# Nanobody mutations at the surface of TrmB

The target was TrmB, a sugar-specific transcriptional regulator from Haloferacales. The sequence used may cover just one domain of the protein.

Target sequence: MVTTHADAANTPDAAAAEVDAETPMTQLPDGVSSPRAKLVYLYLATHGAVCEDALCDGLSMKRISLYSILKTLREAGHVEKLDGRYALV

Starting nanobody (VHH) sequence: EVQLVESGGGVVQPGGSLRLSCAASGFSVRILGAYWYRQAAGIERELIASIFGEDKITYVDSVKGRFTISRDNSENTMYLQMNSLRAEDTGLYYCAAIIIFLEDLKNAGLYWGQGTLVTVSS

Predicted complex (target, then binder):
Amino acid sequence: MVTTHADAANTPDAAAAEVDAETPMTQLPDGVSSPRAKLVYLYLATHGAVCEDALCDGLSMKRISLYSILKTLREAGHVEKLDGRYALV
Amino acid sequence: EVQLVESGGGVVQPGGSLRLSCAASGFSVRILGAYWYRQAAGIERELIASIFGEDKITYVDSVKGRFTISRDNSENTMYLQMNSLRAEDTGLYYCAAIIIFLEDLKNAGLYWGQGTLVTVSS
């Protein structure tokens, strides 16, 4: 089963067969506009489901700032929290 | 604009070593996050090593002590040193990078390489 591809809609569909002309780029959804929100989104895109402490440590962000960004991303439908971990919808 | 080009894959005997390279080309790029993924046949692609920011390095347990990720922003290149290779390490290796620009000039983006094949066989 290819679960990572199903969870990350912006990743290549096949291993390497479909990316022969240019390096693909993950597109950010509308409403992810601040620099810090972009970084949170991209961090989740690369690391998968991550708990809040790991996000704080990995992004070197203060907890208050991260919580505000995660709340905004969750309300916009881009991030979900499940079992204490945040992941892209 | 930005391209990630992997190199260094190939065929090697068990116990051998390979060094994968991933060079980012493009105007005024900075690698904020560097990632290596591996995909074996019939298995989902997995993140195996990462660098984020200046000093946040992670590895999955199966490669700890054998693989070393590194980054050289003066050459816009990231690397994966693979030692003590095993048959189970056979697969397609992808680099990925979070490339950052100043907010008032450019947006951050996540870019993927095309993959390089590593085969560990006797």
């Amino acid at each position: 089963m290819v679960t990572t591809h199903a969870d990350a809609a912006n990743t290549p569909d096949a291993a390497a067969a479909e990316v022969d002309a240019e390096t693909p780029m993950t597109q950010l959804p509308d409403g992810v506009s601040s620099p810090r929100a972009k970084l949170v989104y991209l961090y989740l895109a690369t690391h998968g489901a991550v708990c809040e402490d790991a996000l704080c440590d990995g992004l070197s962000m203060k907890r208050i700032s991260l919580y505000s960004i995660l709340k905004t991303l969750r309300e916009a439908g881009h991030v979900e929290k499940l079992d204490g971990r945040y992941a892209l919808v | 604009e930005v391209q990630l080009v992997e190199s260094g894959g190939g065929v090697v005997q068990p116990g051998g070593s390979l060094r994968l390279s991933c060079a980012a080309s493009g105007f005024s790029v900075r690698i904020l996050g560097a990632y290596w993924y591996r995909q074996a046949a019939g298995i989902e692609r997995e993140l195996i090593a990462s660098i984020f920011g200046e000093d946040k390095i992670t590895y999955v347990d199966s490669v700890k002590g054998r693989f070393t990720i590194s980054r050289d922003n003066s050459e816009n290149t990231m690397y994966l040193q693979m030692n003590s290779l095993r048959a189970e390490d056979t697969g397609l290796y992808y680099c990925a990078a979070i490339i950052i620009f100043l907010e008032d000039l450019k947006n951050a983006g996540l870019y993927w390489g095309q993959g390089t094949l590593v085969t560990v066989s006797s």

The site on TrmB combined a loop running from Glu22 to Leu28, a helical surface bearing Pro35, Lys38, Leu39, Leu42, Tyr43, Ala45, Thr46 and His47, and a neighboring stretch from Asp57 to Ser60. Residues are numbered sequentially along each chain, without an antibody numbering scheme. All structures and binding effects were computed, so they are plausible estimates and not measurements.

Each variant was made from, and compared with, the best design so far, called the working design.

## Variant 1: Leu110Tyr

Leu110Tyr, in CDR3, was computed to be unfavorable. Leu110 had rested against the target's Thr26 and Thr46, with a hydrogen bond between its backbone and that of Thr26. With tyrosine, the nanobody could not be placed reliably, perhaps because the larger, rigid ring fitted this space poorly. Leucine was kept.

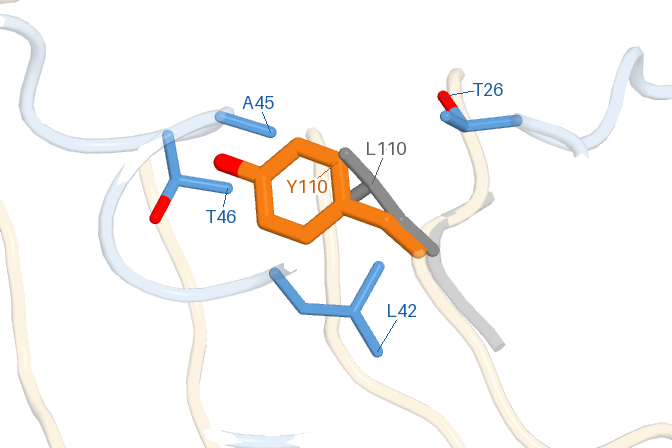
Leu110Tyr is overlaid on the earlier pose, with the old side chain gray, the new one orange, and target Thr26, Leu42, Ala45 and Thr46 blue. Each close-up shows one of several predicted models, with close polar atoms joined by dashes; only those that persist from model to model count as bonds in the text.

## Variant 2: Ile100Met and Tyr111Asp

The CDR3 pair Ile100Met and Tyr111Asp was computed to be unfavorable and was dropped. Ile100 had only grazed the target's Leu39, whereas Tyr111 had lain against its Met25. No dependable binding geometry emerged. A charged aspartate would be a poor partner for methionine, but the two mutations' effects could not be separated.

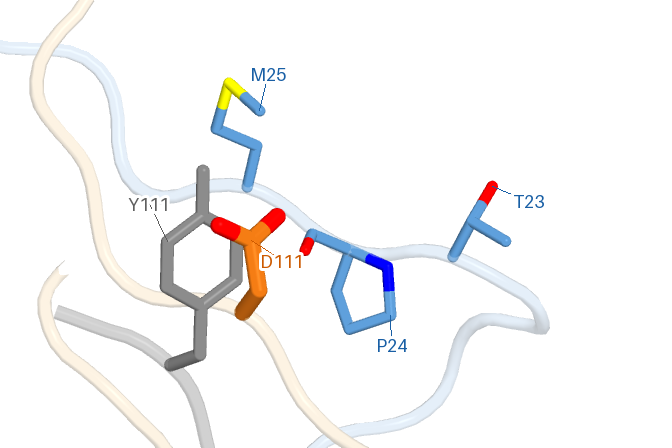
Tyr111Asp is shown beside target Thr23, Pro24 and Met25.

## Variant 3: Leu32Tyr and Tyr35Ile

Together, Leu32Tyr and Tyr35Ile in CDR1 were computed to be favorable, and both entered the working design. Leu32 had contacted the target's Leu39; the longer tyrosine reached Leu59 as well, plausibly covering more hydrophobic surface. Ile35 kept the old tyrosine's contact with target Thr46 but gave up His47.

The nanobody shifted, its Ser50 gaining a hydrogen bond to His47 and its Phe52 losing contact with Leu59. Neither mutation could be credited alone.

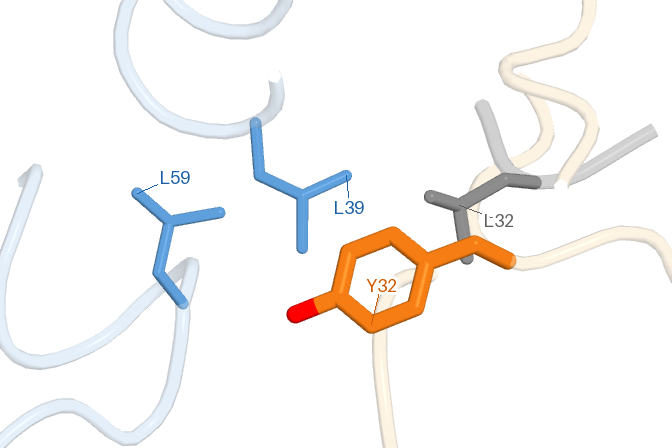
Leu32Tyr is shown with target Leu39 and Leu59.

## Variant 4: Lys106Met and Leu110Met

Combining Lys106Met and Leu110Met in CDR3 was computed to be unfavorable. Lys106 had leaned on the target's Pro35 and hydrogen-bonded through its backbone to Lys38, while Leu110 had bridged target Thr26 and Thr46. The variant's placement was too uncertain to show which contacts suffered, and neither mutation was retained.

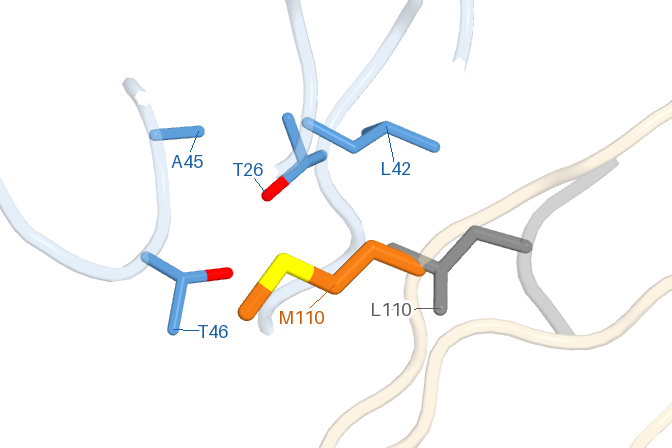
Leu110Met appears among target Thr26, Leu42, Ala45 and Thr46.

## Variant 5: Lys106Asp and Leu110Ser

A strongly unfavorable effect was computed for Lys106Asp with Leu110Ser, so the working design stood. The complex could not be modelled with confidence. Both mutations substituted short, polar side chains, which probably left less hydrocarbon to meet the target's Pro35, Thr26 and Thr46. The charge reversal at position 106 may also have contributed.

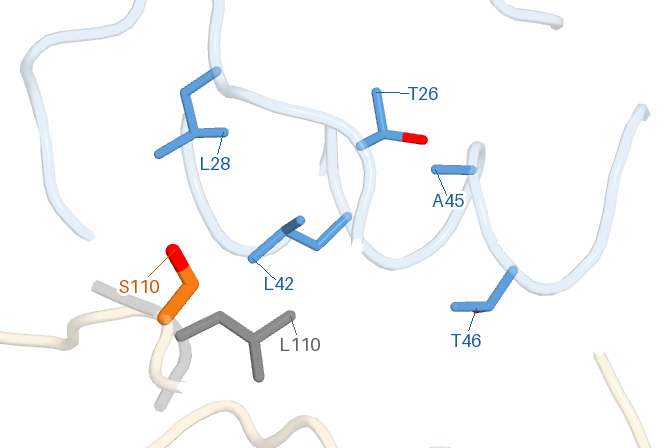
Leu110Ser is drawn with target Thr26, Leu28, Leu42, Ala45 and Thr46.

## Variant 6: Leu110Met

On its own, Leu110Met was computed to be unfavorable and was set aside. Leucine's fit against target Thr26 and Thr46 gave way to an uncertain arrangement. Methionine is similarly sized and hydrophobic, but unbranched and more flexible, which suggested that shape mattered here as well as hydrophobicity.

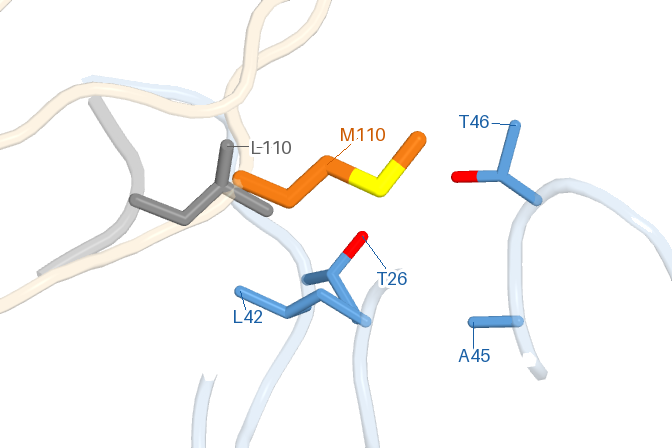
Target Thr26, Leu42, Ala45 and Thr46 are shown around Leu110Met.

## Variant 7: Leu110Thr

Leu110Thr was computed to be strongly unfavorable, and no trustworthy pose was found. Threonine is branched, but shorter and more polar than leucine, and probably could not span the space between target Thr26 and Thr46. Leu110 stayed.

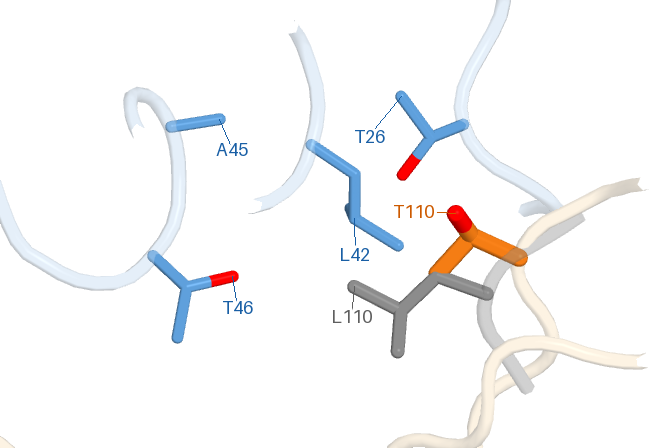
Leu110Thr is shown near target Thr26, Leu42, Ala45 and Thr46.

## Variant 8: Lys56Asn

The CDR2 mutation Lys56Asn was computed to be roughly neutral, and lysine remained. Lys56 had only skimmed the target's Asp57, Gly58 and Ser60. In a shifted pose, asparagine hydrogen-bonded to the Asp57 backbone and settled against Gly58. These added contacts brought no clear predicted benefit, possibly because an exposed hydrogen bond largely replaces one already made with water.

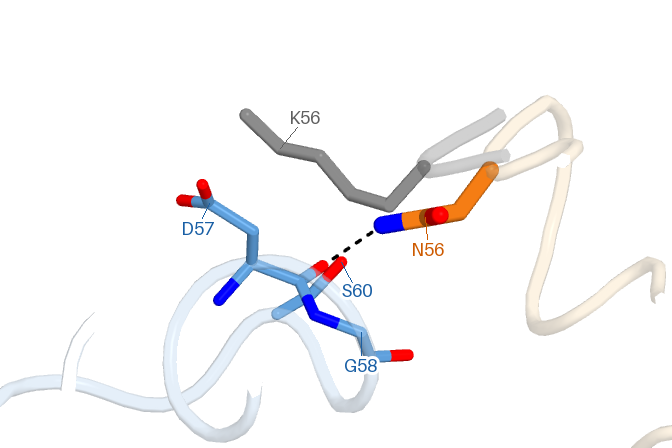
Lys56Asn appears beside target Asp57, Gly58 and Ser60.

## Variant 9: Tyr111Gly

For Tyr111Gly, the computed effect was strongly unfavorable. The mutation removed the ring that had met the target's Met25, and the binding mode became unclear. Glycine may also have loosened the backbone between the nanobody's Leu110 and Trp112, both of which had hydrogen-bonded to the target loop. Tyrosine was retained.

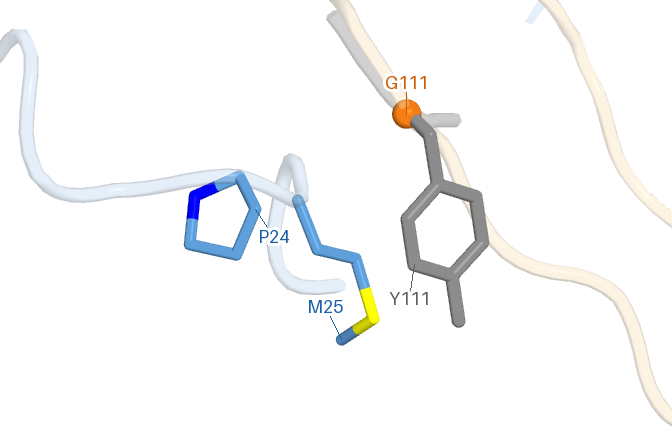
Tyr111Gly is overlaid on the earlier pose beside target Pro24 and Met25.

## Variant 10: Tyr32Val

Tyr32Val was computed to be highly unfavorable and was discarded. Tyr32 had stretched across the target's Leu39 and Leu59, whereas the valine variant had no reliable placement. Although hydrophobic, valine is shorter even than the original leucine, so insufficient reach was a likely explanation.

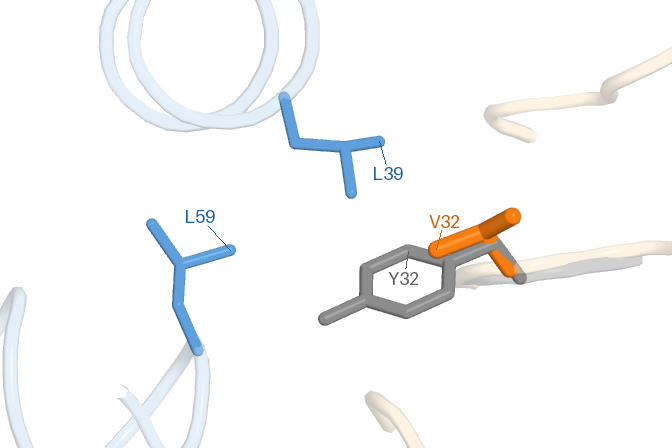
Tyr32Val is superimposed on the earlier pose with target Leu39 and Leu59.

## Variant 11: Ser50Gln

In CDR2, Ser50Gln was computed to be strongly unfavorable. Serine's hydrogen bond to the target's His47 had no clear counterpart in the poorly defined complex. Glutamine can also form hydrogen bonds, but its polar group lies farther from the backbone and may not have fitted. Serine stayed in place.

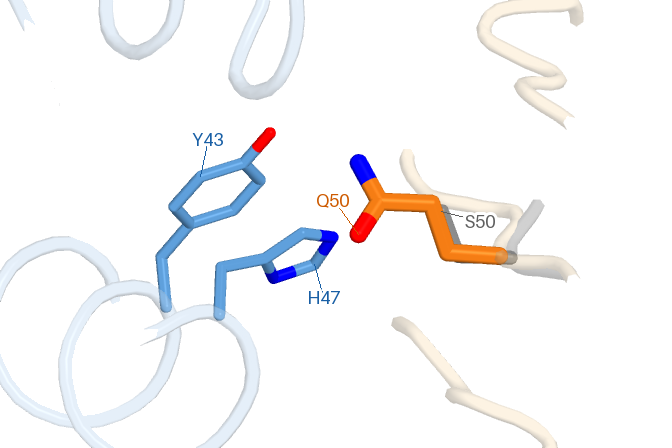
Ser50Gln is overlaid on the earlier pose near target Tyr43 and His47.

## Variant 12: Tyr111Arg

Tyr111Arg had a strongly unfavorable computed effect and was not adopted. The nanobody's position was left in doubt. Aromatic rings pair well with methionine, and a flexible, charged arginine presumably could not reproduce the surface that tyrosine had offered the target's Met25.

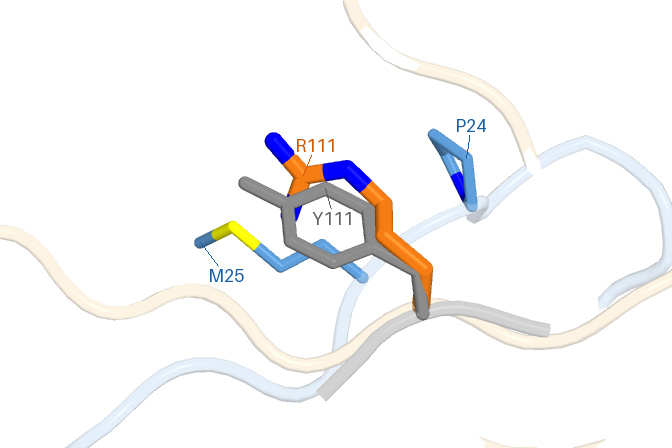
Tyr111Arg is laid over the earlier pose with target Pro24 and Met25.

## Variant 13: Ile35Lys

Ile35Lys was computed to be highly unfavorable, leaving the working design unchanged. Ile35 had sat against the target's Thr46, and lysine yielded no convincing pose. Burying a charge is costly without an opposite charge nearby, which this part of the target helix did not appear to supply.

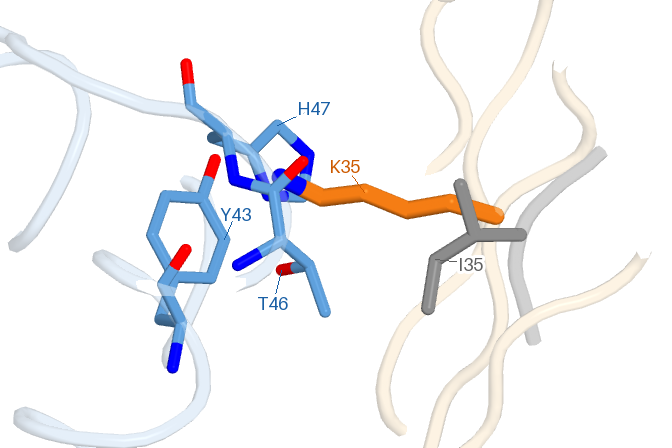
Ile35Lys is superimposed on the earlier pose beside target Tyr43, Thr46 and His47.

## Variant 14: Phe52Met and Tyr111Asn

Phe52Met in CDR2, paired with Tyr111Asn, was computed to be favorable, and both were carried forward. Met52 touched the target's Tyr43 and His47, as phenylalanine had. Asn111 lost the contact with target Met25 and found no steady replacement.

As the pose shifted, the nanobody's Ser50 pressed against His47 and its Asn107 hydrogen-bonded to target Lys38, while Leu110 lost both its packing and its backbone bond with target Thr26. This mixture of gains and losses did not by itself explain the outcome.

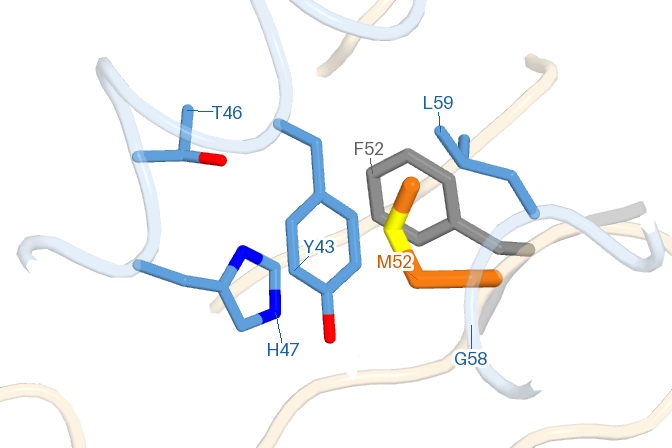
Phe52Met is shown with target Tyr43, Thr46, His47, Gly58 and Leu59.

## Variant 15: Met52Phe

The reversal Met52Phe was computed to be strongly unfavorable, so methionine stayed. With Asn111 still present, restoring the ring left the complex ill defined. This isolated a predicted preference for Met52, whose flexible chain may have adapted better to the target's Tyr43 and His47.

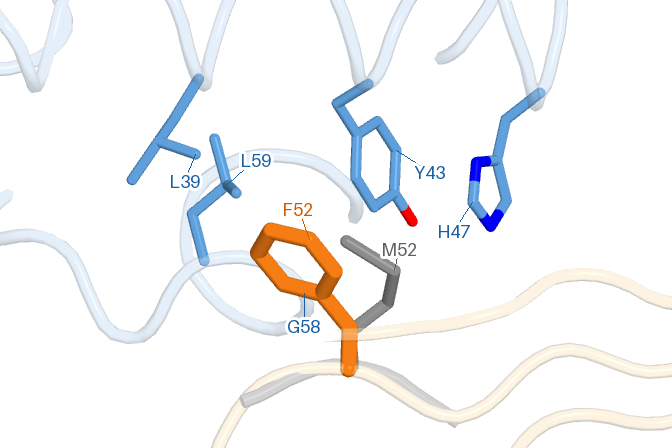
Met52Phe is overlaid on the earlier pose with target Leu39, Tyr43, His47, Gly58 and Leu59.

## Variant 16: Asn111Tyr

The reversal Asn111Tyr was computed to be favorable and joined the working design. Tyrosine again met the target's Met25, and the pose shifted: Leu110 recovered its packing and backbone bond with target Thr26, and the nanobody's Trp112 hydrogen-bonded to that threonine too.

These gains apparently outweighed the loss of Ser50's packing against target His47, and of hydrogen bonds from Tyr32 to the target's Leu59 backbone and from Asn107 to its Lys38. Variant 14 had thus carried a costly mutation alongside a helpful one.

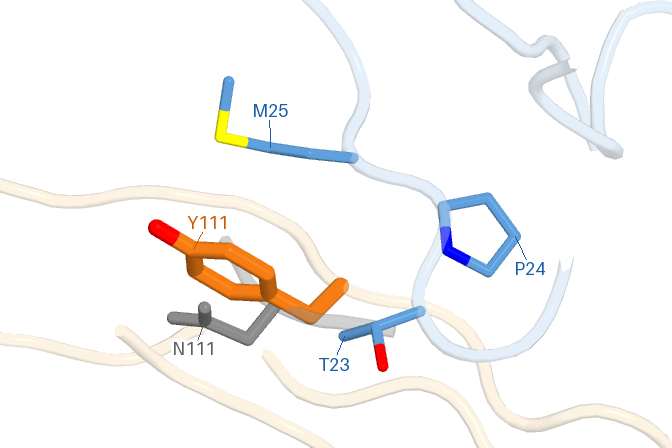
Asn111Tyr appears beside target Thr23, Pro24 and Met25.

## Variant 17: Ser50Arg and Tyr111Phe

Ser50Arg with Tyr111Phe was computed to be strongly unfavorable, and neither was kept. The earlier contacts, Ser50 with target His47 and Tyr111 with target Met25, could not be assessed in the uncertain pose. Because phenylalanine preserves the ring and glutamine had already fared badly at position 50, the bulky arginine was the likelier cause, though it was not tested alone.

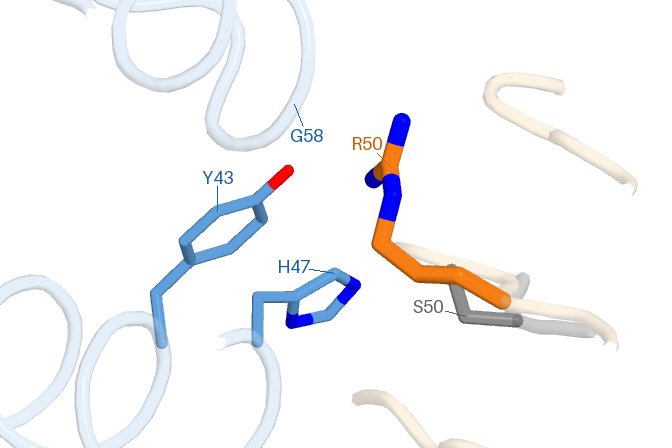
Ser50Arg is laid over the earlier pose near target Tyr43, His47 and Gly58.

## Variant 18: Ala108Ile

Ala108Ile, in CDR3, was computed to be strongly favorable and was adopted. Alanine had made only glancing contact with the target's Leu28, Lys38, Leu39 and Leu42. With a shift in pose, isoleucine nestled against Pro35, Lys38 and Leu39. It probably filled underused space along the helix, where the hydrocarbon stem of lysine can serve as hydrophobic surface alongside proline and leucine.

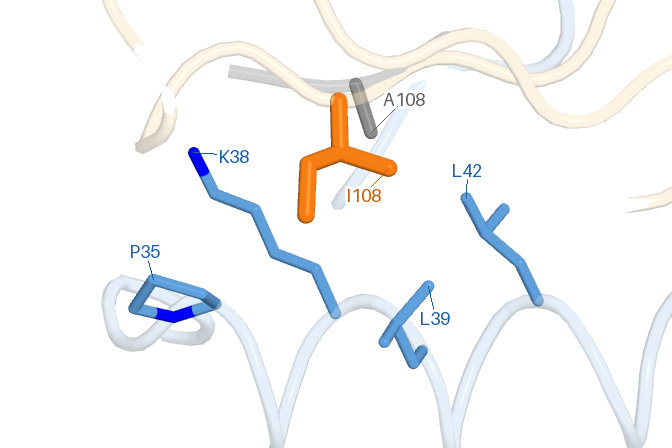
Ala108Ile is drawn with target Pro35, Lys38, Leu39 and Leu42.

## The resulting design

Variant 18 was the best overall, differing from the start by Leu32Tyr, Tyr35Ile, Phe52Met and Ala108Ile. It was computed to be far more favorable than the starting nanobody, and its interface was predicted with confidence.

Final nanobody sequence: EVQLVESGGGVVQPGGSLRLSCAASGFSVRIYGAIWYRQAAGIERELIASIMGEDKITYVDSVKGRFTISRDNSENTMYLQMNSLRAEDTGLYYCAAIIIFLEDLKNIGLYWGQGTLVTVSS

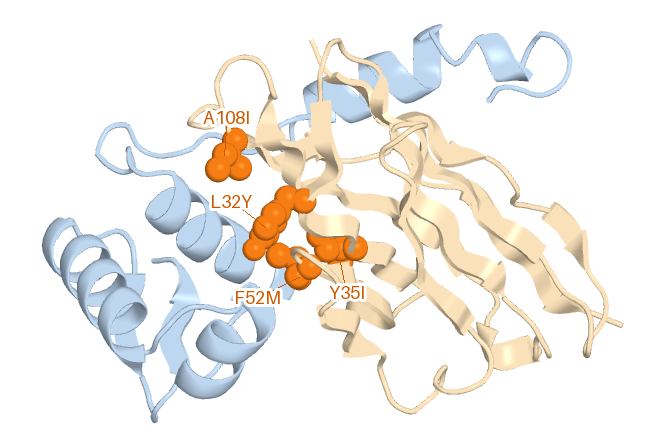
The whole complex shows TrmB in pale blue and the nanobody in pale orange, with side chains that differ from the start as orange spheres.

## What TrmB wants from a binder

The predictions favored well-fitted, largely hydrophobic side chains across the target's helical surface: Ile108 against Pro35, Lys38 and Leu39, a long aromatic Tyr32 across Leu39 and Leu59, and a flexible Met52 against Tyr43 and His47. They also favored an uncharged Ile35 beside target Thr46 and a small, polar Ser50 bonded to His47.

Along the target loop, the preferred arrangement placed Leu110 against Thr26 and the adjoining helix, and Tyr111 against Met25, with backbone hydrogen bonds from Leu110 to Thr26 and Trp112 to Pro24. The final model also paired the nanobody's Tyr37 with Thr46, Leu47 with His47, Ile98 with Leu42, and Arg45 with Glu22 in a salt bridge, although these positions were never varied.

The predictions disfavored shortening position 32 to valine, putting lysine at 35, enlarging 50, removing the ring at 111, and every tested replacement of Leu110, especially short, polar ones. An extra hydrogen bond at position 56 made little difference, whereas fuller hydrophobic contact at position 108 accompanied the largest gain in predicted binding.